Q: The target is a DUF402 domain-containing protein from Streptosporangiaceae.

Target sequence: MHKRFEAGETAVRRHVWQGKVWSAVPYRVIQDTDEYLVVAGWPGLRGLISTTWISAVANDGGGRDRAIRELASGEWELGWYAWRNTVVRSWYGIDSYFTVRQFFDADNRPLSWYVDFDLPKQRTHLGIDTLDLMLDLVAEPDLSQYRWKDEDEYRQARRLGLISDRDHRHIDAARTEVVAMIERREGPFAHDWTPLRHESWREPTLTDEFNIS

Starting nanobody sequence: QVKLEESGGGLVQAGGSLRLSCAASERRLSLYDMAWFRQAPGAEREFVAVIDFLGLFTYYADSVKGRFTISRDNAKVTVYLQMNNLKREDTAVYFCAVIENIKGNPKKLKPEYWGQGTQVTVSS

The two are predicted to dock like this:
């Protein structure tokens, strides 16, 4: 059993496919329970991710389809990426097929909710492992409106074998669950989020936490 | 029915500036990427600029880079195009468009909704 992290510690979220790391991002822990991990990140945070994905982000998303094909092939290189624009709070449901993020601007004004559909999280000594399955839901800060994003990339990931029939069925159930929670303002969508970062916390780094072996 | 209403067009001297606005009729459109396209007389409609739904990422056609700025105000469900240092070749009808997302080549994206357009005429 891996220990739970204390508030203010660094947890590393990795995306892993077939034993190979696709991304590794250090986050500051807000709360760690048996059921979920809540973390924060902010501008200046540096992580590792596929170089093709970095190029896609720099090109306003152009080339994401190539990055997905590389993930499916098992062949990619990692590069450093700096988070530049938002403060993010992420709720990682350990046994859930989704992760709930809330984005804030530099003045801590809420910008959007963002739900990533991903694999259940495996706890590690450094943090958690999962894999983003390309499907997203985005919502206004007040949860009055939402829409689905990247369903075409989800279908591509399905065709390429990244998403099994079993995982697809769990994702379908998770879509219904997330919408219900938004409509009832329950679970990770319950309102009362406090300030995202303690003034004494420094931005987390991989140099202290990342273990290549 | 989704409506996109462009405004701010008109006649302007070369070197001048205009600011276009596009107001969306439905709040849900604040969750969509938004773009400007333009169509000169006798030409095909061409991509000008796009902004993501968070207002954090922008992309511009090479012909307008450095002169045009796209921005948005999600509280008003409105996207803007600030056009500076206008040239005769910028004369066109400008269309606001709703994009499902900006992945891939924005110039080849098929917008889901179009505005009616606003005329911009740049004189010598």
């Amino acid at each position: 059993m891996h220990k739970r992290f204390e508030a203010g510690e660094t947890a590393v979220r990795r995306h892993v496919w077939q034993g190979k790391v696709w991304s590794a991002v250090p986050y500051r822990v807000i709360q760690d329970t048996d059921e979920y991990l809540v973390v924060a990140g902010w501008p200046g945070l540096r992580g590792l991710i596929s170089t093709t994905w970095i190029s896609a982000v720099a090109n306003d998303g152009g080339g994401r389809d190539r990055a997905i094909r590389e993930l499916a092939s098992g062949e990619w290189e990692l590069g450093w990426y700096a988070w530049r624009n938002t403060v993010v709070r992420s709720w990682y449901g350990i046994d859930s097929y989704f992760t709930v993020r809330q984005f804030f601007d530099a003045d801590n004004r809420p910008l959007s909710w963002y739900v990533d559909f991903d694999l259940p999280k495996q706890r590690t000594h450094l943090g958690i492992d999962t894999l983003d399955l390309m499907l997203d839901l985005v919502a206004e800060p007040d949860l009055s409106q939402y829409r689905w994003k990247d369903e075409d990339e989800y279908r591509q990931a399905r065709r390429l074998g990244l998403i099994s029939d079993r995982d697809h069925r769990h994702i379908d159930a998770a879509r219904t669950e997330v919408v219900a929670m938004i409509e009832r303002r329950e679970g990770p969508f319950a309102h009362d989020w406090t300030p995202l970062r303690h003034e004494s916390w420094r931005e987390p780094t991989l140099t202290d936490e990342f273990n290549i072996s | 029915q989704v409506k996109l209403e462009e405004s701010g067009g008109g006649l302007v001297q070369a070197g001048g500036s205009l600011r276009l606005s596009c107001a969306a009729s439905e709040r849900r459109l604040s969750l969509y990427d938004m773009a400007w396209f333009r169509q000169a007389p006798g030409a095909e409609r061409e991509f000008v600029a796009v902004i993501d739904f968070l207002g954090l990422f922008t992309y511009y056609a090479d012909s307008v880079k450095g002169r045009f700025t796209i921005s948005r105000d999600n509280a008003k469900v409105t996207v803007y195009l600030q056009m500076n240092n206008l040239k005769r070749e910028d004369t066109a009808v400008y269309f606001c468009a709703v994009i499902e997302n900006i992945k891939g080549n924005p110039k080849k994206l098929k917008p889901e909704y179009w505005g009616q357009g606003t005329q911009v005429t740049v004189s010598s």

A: All structures and outcomes here are computed, and none has been measured in an experiment.

Q: With residues numbered sequentially along each chain, is the F53V design predicted to hold the target more tightly?

A: Seemingly not; its grip stays similar. The binder's Phe53, in CDR2, lies against the target's strand residues Tyr114, Val138 and Lys149. The smaller valine keeps the first two and loses Lys149, which now pairs with the binder's Asp33. Gains and losses nearby may balance, and the starting design remains the current lead.

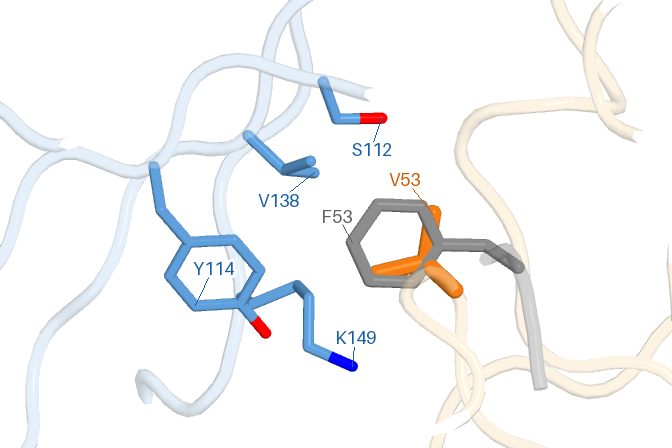
F53V beside the target's Tyr114, Val138 and Lys149, with the old side chain gray, the new one orange and target residues blue. Throughout, dashed lines are the polar contacts of just the one model drawn; only those that persist from model to model count as bonds in the text.

Q: Would L31R together with E100D make a stronger or a weaker candidate?

A: Far weaker, it seems, and both edits are dropped. The binder's Leu31, in CDR1, nestles among the target's Val138, Ala139, Glu140, Gln145, Tyr146 and Arg147. Both it and Glu100, in CDR3, make backbone hydrogen bonds to Arg147. The variant has no reliable predicted placement. A long, charged arginine may fit the leucine's site poorly, but this design cannot separate the edits.

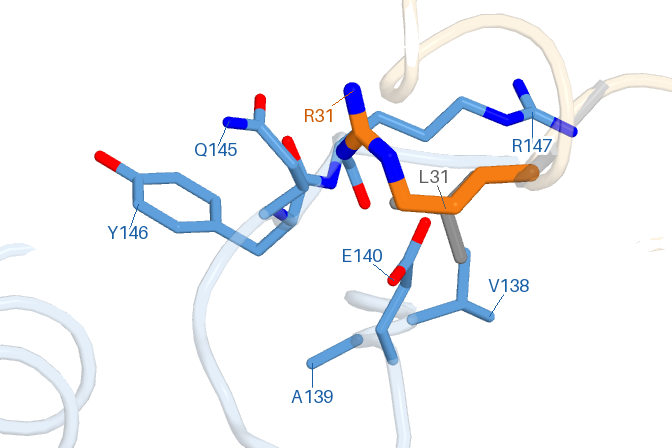
L31R, laid onto the earlier design's pose, among the target's Val138 to Glu140 and Gln145 to Arg147.

Q: What is the predicted impact of I102Y on binding strength?

A: Predicted strength increases, and this becomes the current lead. The binder's Ile102, in CDR3, rests against the target's loop residue Asp60. The tyrosine finds no consistent partner, and the binder's Arg27 and Tyr59 also lose some packing, so the contacts do not explain the gain.

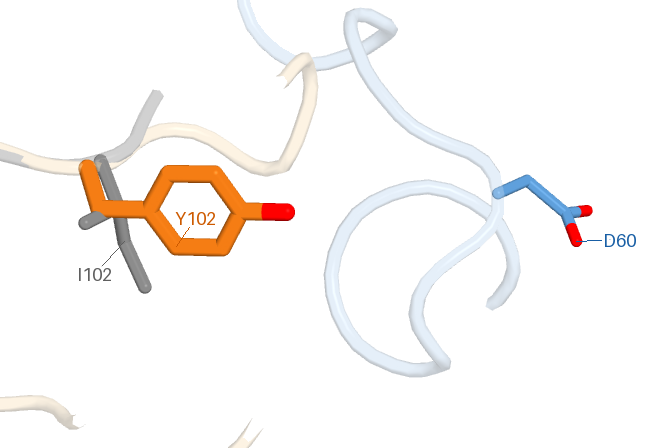
I102Y near the target's Asp60.

Q: Does the design with N101D and K103G lose or gain predicted affinity?

A: Neither, so the current lead stays. In CDR3, Asn101 hydrogen-bonds to the target's Lys149 and Asp150. Aspartate forms a salt bridge with Lys149 but sits near the like charge of Asp150. The binder's Lys103 has salt bridges to the target's Asp152 and Glu153, whereas glycine only grazes the target's Arg64. The new charge pair and added packing elsewhere may offset those losses.

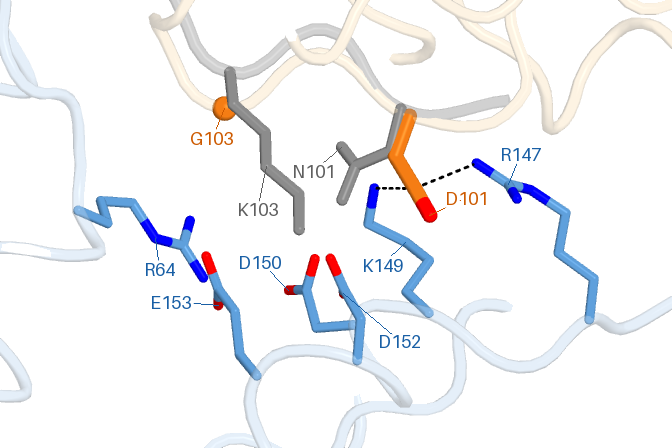
N101D and K103G with the target's Arg64, Lys149, Asp150, Asp152 and Glu153.

Q: True or false: with E100R, the binder is no longer expected to bind as well as the current lead.

A: True, it is expected to bind far less well, and the edit is discarded. The binder's Glu100 makes a backbone hydrogen bond to the target's Arg147, but with arginine here no convincing complex emerges. A bulky positive side chain beside the positive Arg147 is a plausible cause.

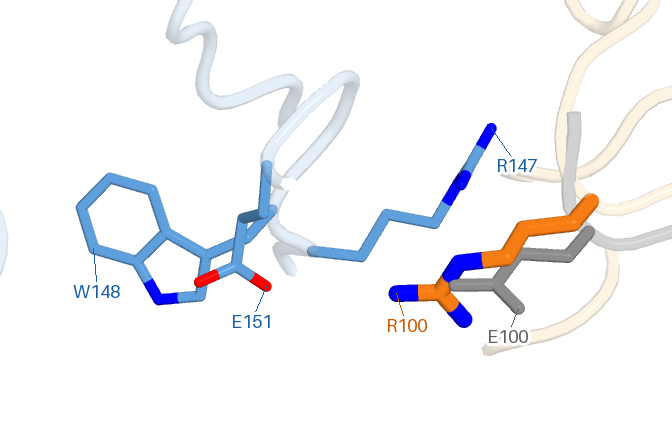
E100R beside the target's Arg147, Trp148 and Glu151.

Q: If F53Y were the only difference from the current lead, would predicted binding remain the same?

A: No, it would increase, and the edit is carried forward. The binder's Phe53 contacts the target's Tyr114 and Val138. Tyrosine keeps Val138, gives up Tyr114 and hydrogen-bonds to the target's Ser112. The gain probably comes from a hydroxyl that reaches a polar partner while the ring still covers a nonpolar one.

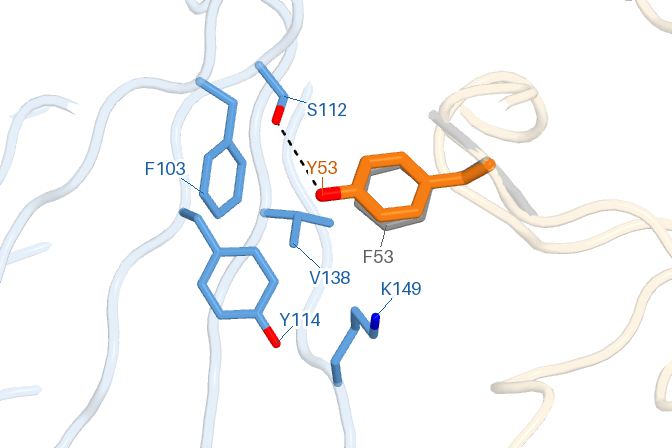
F53Y with the target's Ser112, Tyr114 and Val138.

Q: Does the design with F57N and E100D hold on more tightly in the predictions?

A: Seemingly yes, and it becomes the current lead. In CDR2, Phe57 leans on the target's loop residue Asn85, and asparagine turns that contact into a hydrogen bond. The binder's Asp100 keeps the backbone bond that glutamate makes to the target's Arg147 and adds a salt bridge to it, though it lies near the target's acidic Asp150 and Asp152. Either edit, or both, could be responsible.

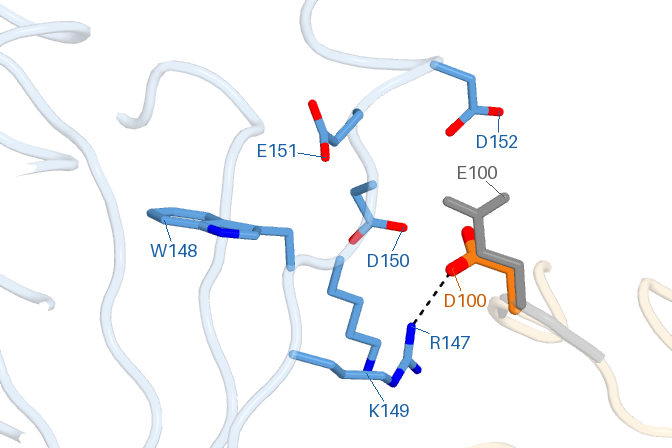
E100D with the target's Arg147, Asp150 and Asp152.

Q: Would the R27K design be a stronger or a weaker candidate?

A: Neither; it seems equivalent, and arginine stays. The binder's Arg27, in CDR1, forms a salt bridge with the target's Glu140 and touches Gln145. Lysine keeps only the Gln145 contact, which suggests that this particular salt bridge contributes little.

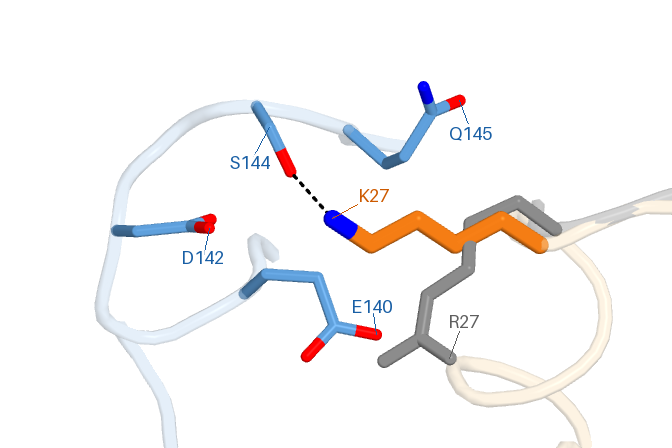
R27K near the target's Glu140 and Gln145.

Q: How does L31K affect computed binding strength?

A: Computed strength falls sharply, and the edit is rejected. The binder's Leu31 fills the site between the target's Val138 and Arg147, while the lysine design cannot be placed with confidence. This site probably wants a compact hydrophobic group and resists a positive charge. That also makes L31R the likelier cause of the earlier loss, since E100D is now part of the current lead.

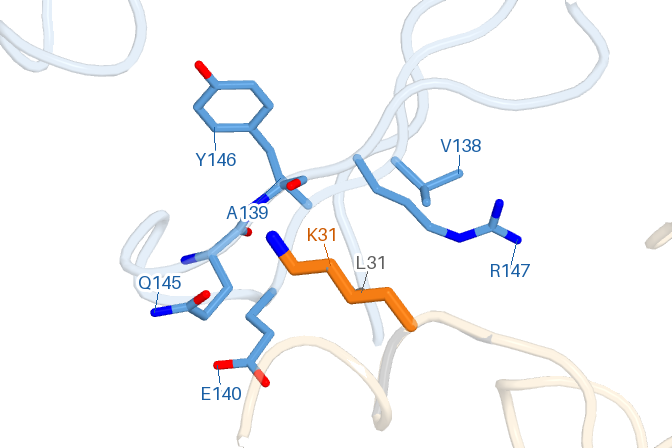
L31K, laid onto the earlier design's pose, among the target's Val138 to Glu140 and Gln145 to Arg147.

Q: Is Y32N predicted to lose or gain affinity relative to the current lead?

A: It loses predicted affinity, so tyrosine is kept. The binder's Tyr32, in CDR1, lies against the target's Arg147, and asparagine does too. The partner is unchanged, but a small amide offers an arginine less surface than an aromatic ring, which may account for the drop.

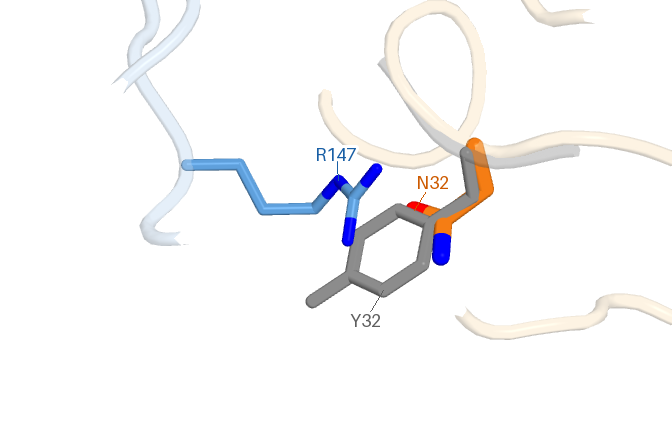
Y32N against the target's Arg147.

Q: True or false: with Y102D, modelled binding falls below that of the current lead.

A: True, and the edit is set aside. In the current lead, the binder's Tyr102 now touches and hydrogen-bonds to the target's Asn59. Aspartate makes no lasting contact, and the binder's Asp100 and Asn101 lose their hydrogen bonds to the target's Arg147 and Asp150. The ring may help hold this stretch of CDR3 in position.

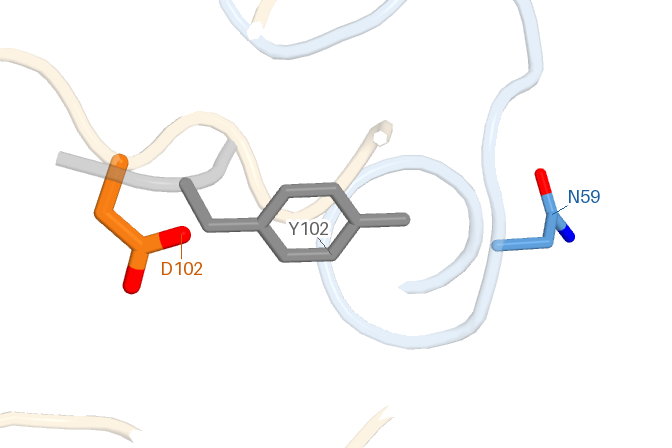
Y102D near the target's Asn59.

Q: If N101S were the only change, would computed binding stay the same?

A: No, it would increase, making this the current lead. The binder's Asn101 touches the target's Lys149 and hydrogen-bonds to Asp150, and serine keeps just the hydrogen bond. Its neighbors gain two more: Asp100 to the backbone of the target's Asp150, and Lys103, backbone to backbone, with the target's Arg64. Lys103 does lose its salt bridge to the target's Glu153. The smaller side chain perhaps lets the loop settle more snugly.

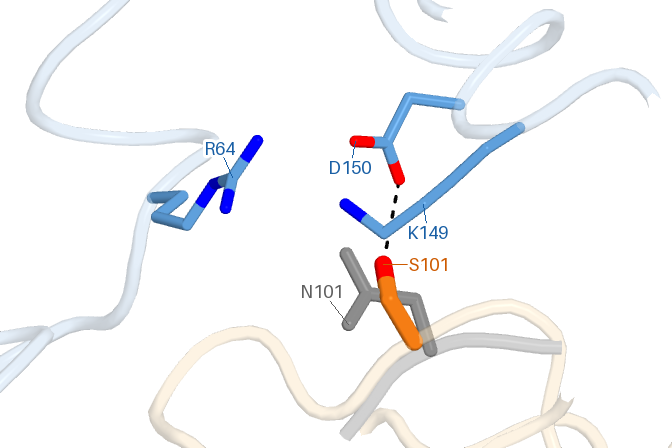
N101S with the target's Arg64, Lys149 and Asp150.

Q: Is the L56I design expected to grip the target more tightly?

A: Seemingly not; its grip stays similar, and leucine remains. The binder's Leu56, in CDR2, rests on the target's Asn85, as does isoleucine. The two are alike in size and hydrophobicity, and this contact appears indifferent to where the chain branches.

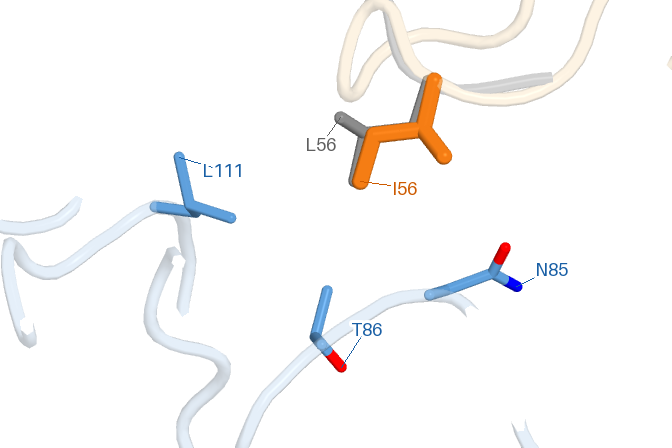
L56I with the target's Asn85, Thr86 and Leu111.

Q: Would Y32D make a stronger or a weaker candidate?

A: Much weaker, it seems, so the current lead stands. The binder's Tyr32 lies on the target's Arg147, and aspartate might look like a natural partner for that arginine, yet no dependable binding arrangement is predicted. Taken with Y32N, this suggests that the ring matters. Aspartate may fare worse still because its charge is costly to bury, or sits too near the binder's own Asp100.

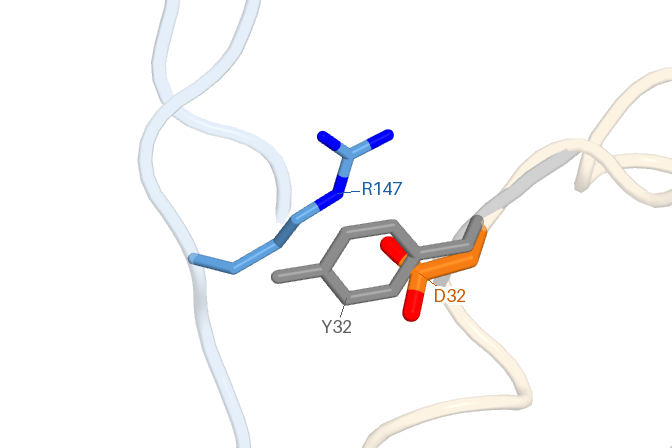
Y32D, laid onto the earlier design's pose, beside the target's Arg147.

Q: What does D100S do to predicted binding strength?

A: Predicted strength decreases, and aspartate is retained. Serine keeps the backbone bond to the target's Arg147 but loses the salt bridge to it and the hydrogen bond to the backbone of the target's Asp150. Relief from nearby acidic residues and new bonds from the binder's Ser101 and Lys103 apparently do not compensate. With E100R, this points to a preference for negative charge here.

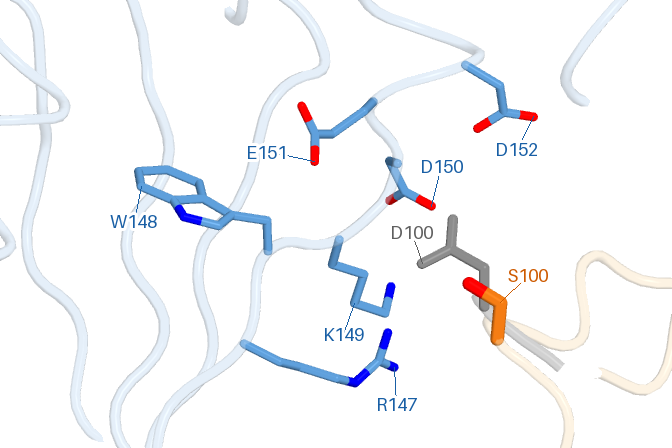
D100S with the target's Arg147, Asp150 and Asp152.

Q: Does Y53G lose or gain affinity in the predictions?

A: It loses a great deal of predicted affinity and is not kept. The binder's Tyr53 hydrogen-bonds to the target's Ser112 and covers both Ser112 and Val138. Glycine makes no stable contact, and a regained salt bridge between the binder's Lys103 and the target's Glu153 does not rescue it. Since valine roughly matches phenylalanine here, the site seems to need some nonpolar bulk, with the hydroxyl as a bonus.

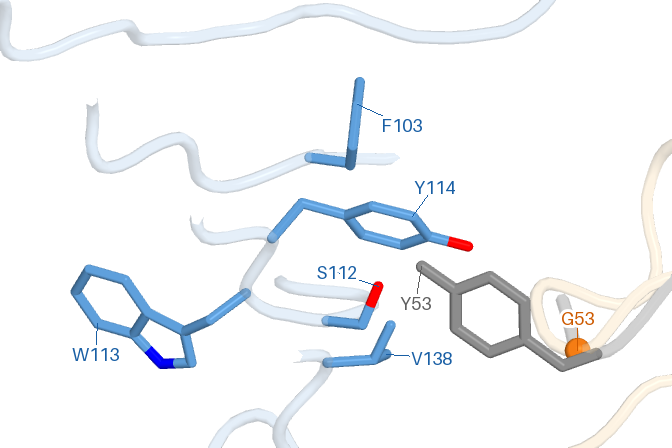
Y53G with the target's Ser112, Tyr114 and Val138.

Q: Which design comes out best overall?

A: The one carrying F53Y, F57N, E100D, N101S and I102Y. It is predicted to bind far better than the starting design, and its interface is modelled with confidence.

Final sequence: QVKLEESGGGLVQAGGSLRLSCAASERRLSLYDMAWFRQAPGAEREFVAVIDYLGLNTYYADSVKGRFTISRDNAKVTVYLQMNNLKREDTAVYFCAVIDSYKGNPKKLKPEYWGQGTQVTVSS

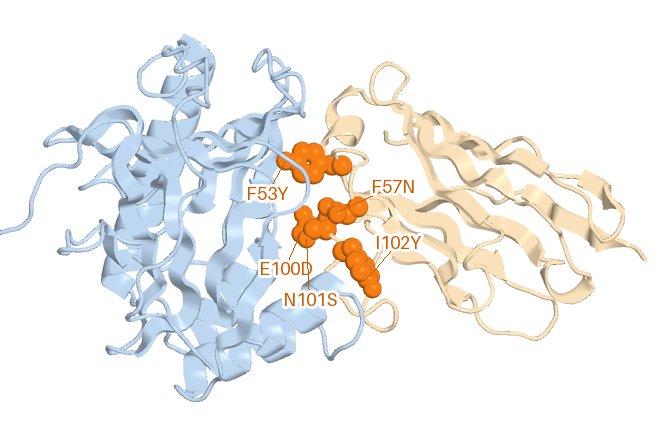
The whole final complex, with the target pale blue, the binder pale orange and the side chains that differ from the start as orange spheres.

Q: What does this target want from a binder?

A: The predictions favor a binder built around the target's strand residues Val138 and Arg147. In CDR1, that means hydrophobic leucine at 31 and an aromatic ring at 32 to lie on Arg147. In CDR2, position 53 needs a side chain that covers Val138, with tyrosine best because it also reaches the target's Ser112. In CDR3, they favor an acid at 100 to pair with Arg147, a small hydrogen-bonding serine at 101 facing the target's Asp150, and tyrosine at 102.

Asparagine at 57 suits the target's Asn85, though its benefit is never isolated, and conservative swaps at 27 and 56 make little difference. The predictions argue against positive charge at 31 or 100, loss of the acid at 100, small polar replacements for the rings at 32 and 102, and glycine at 53.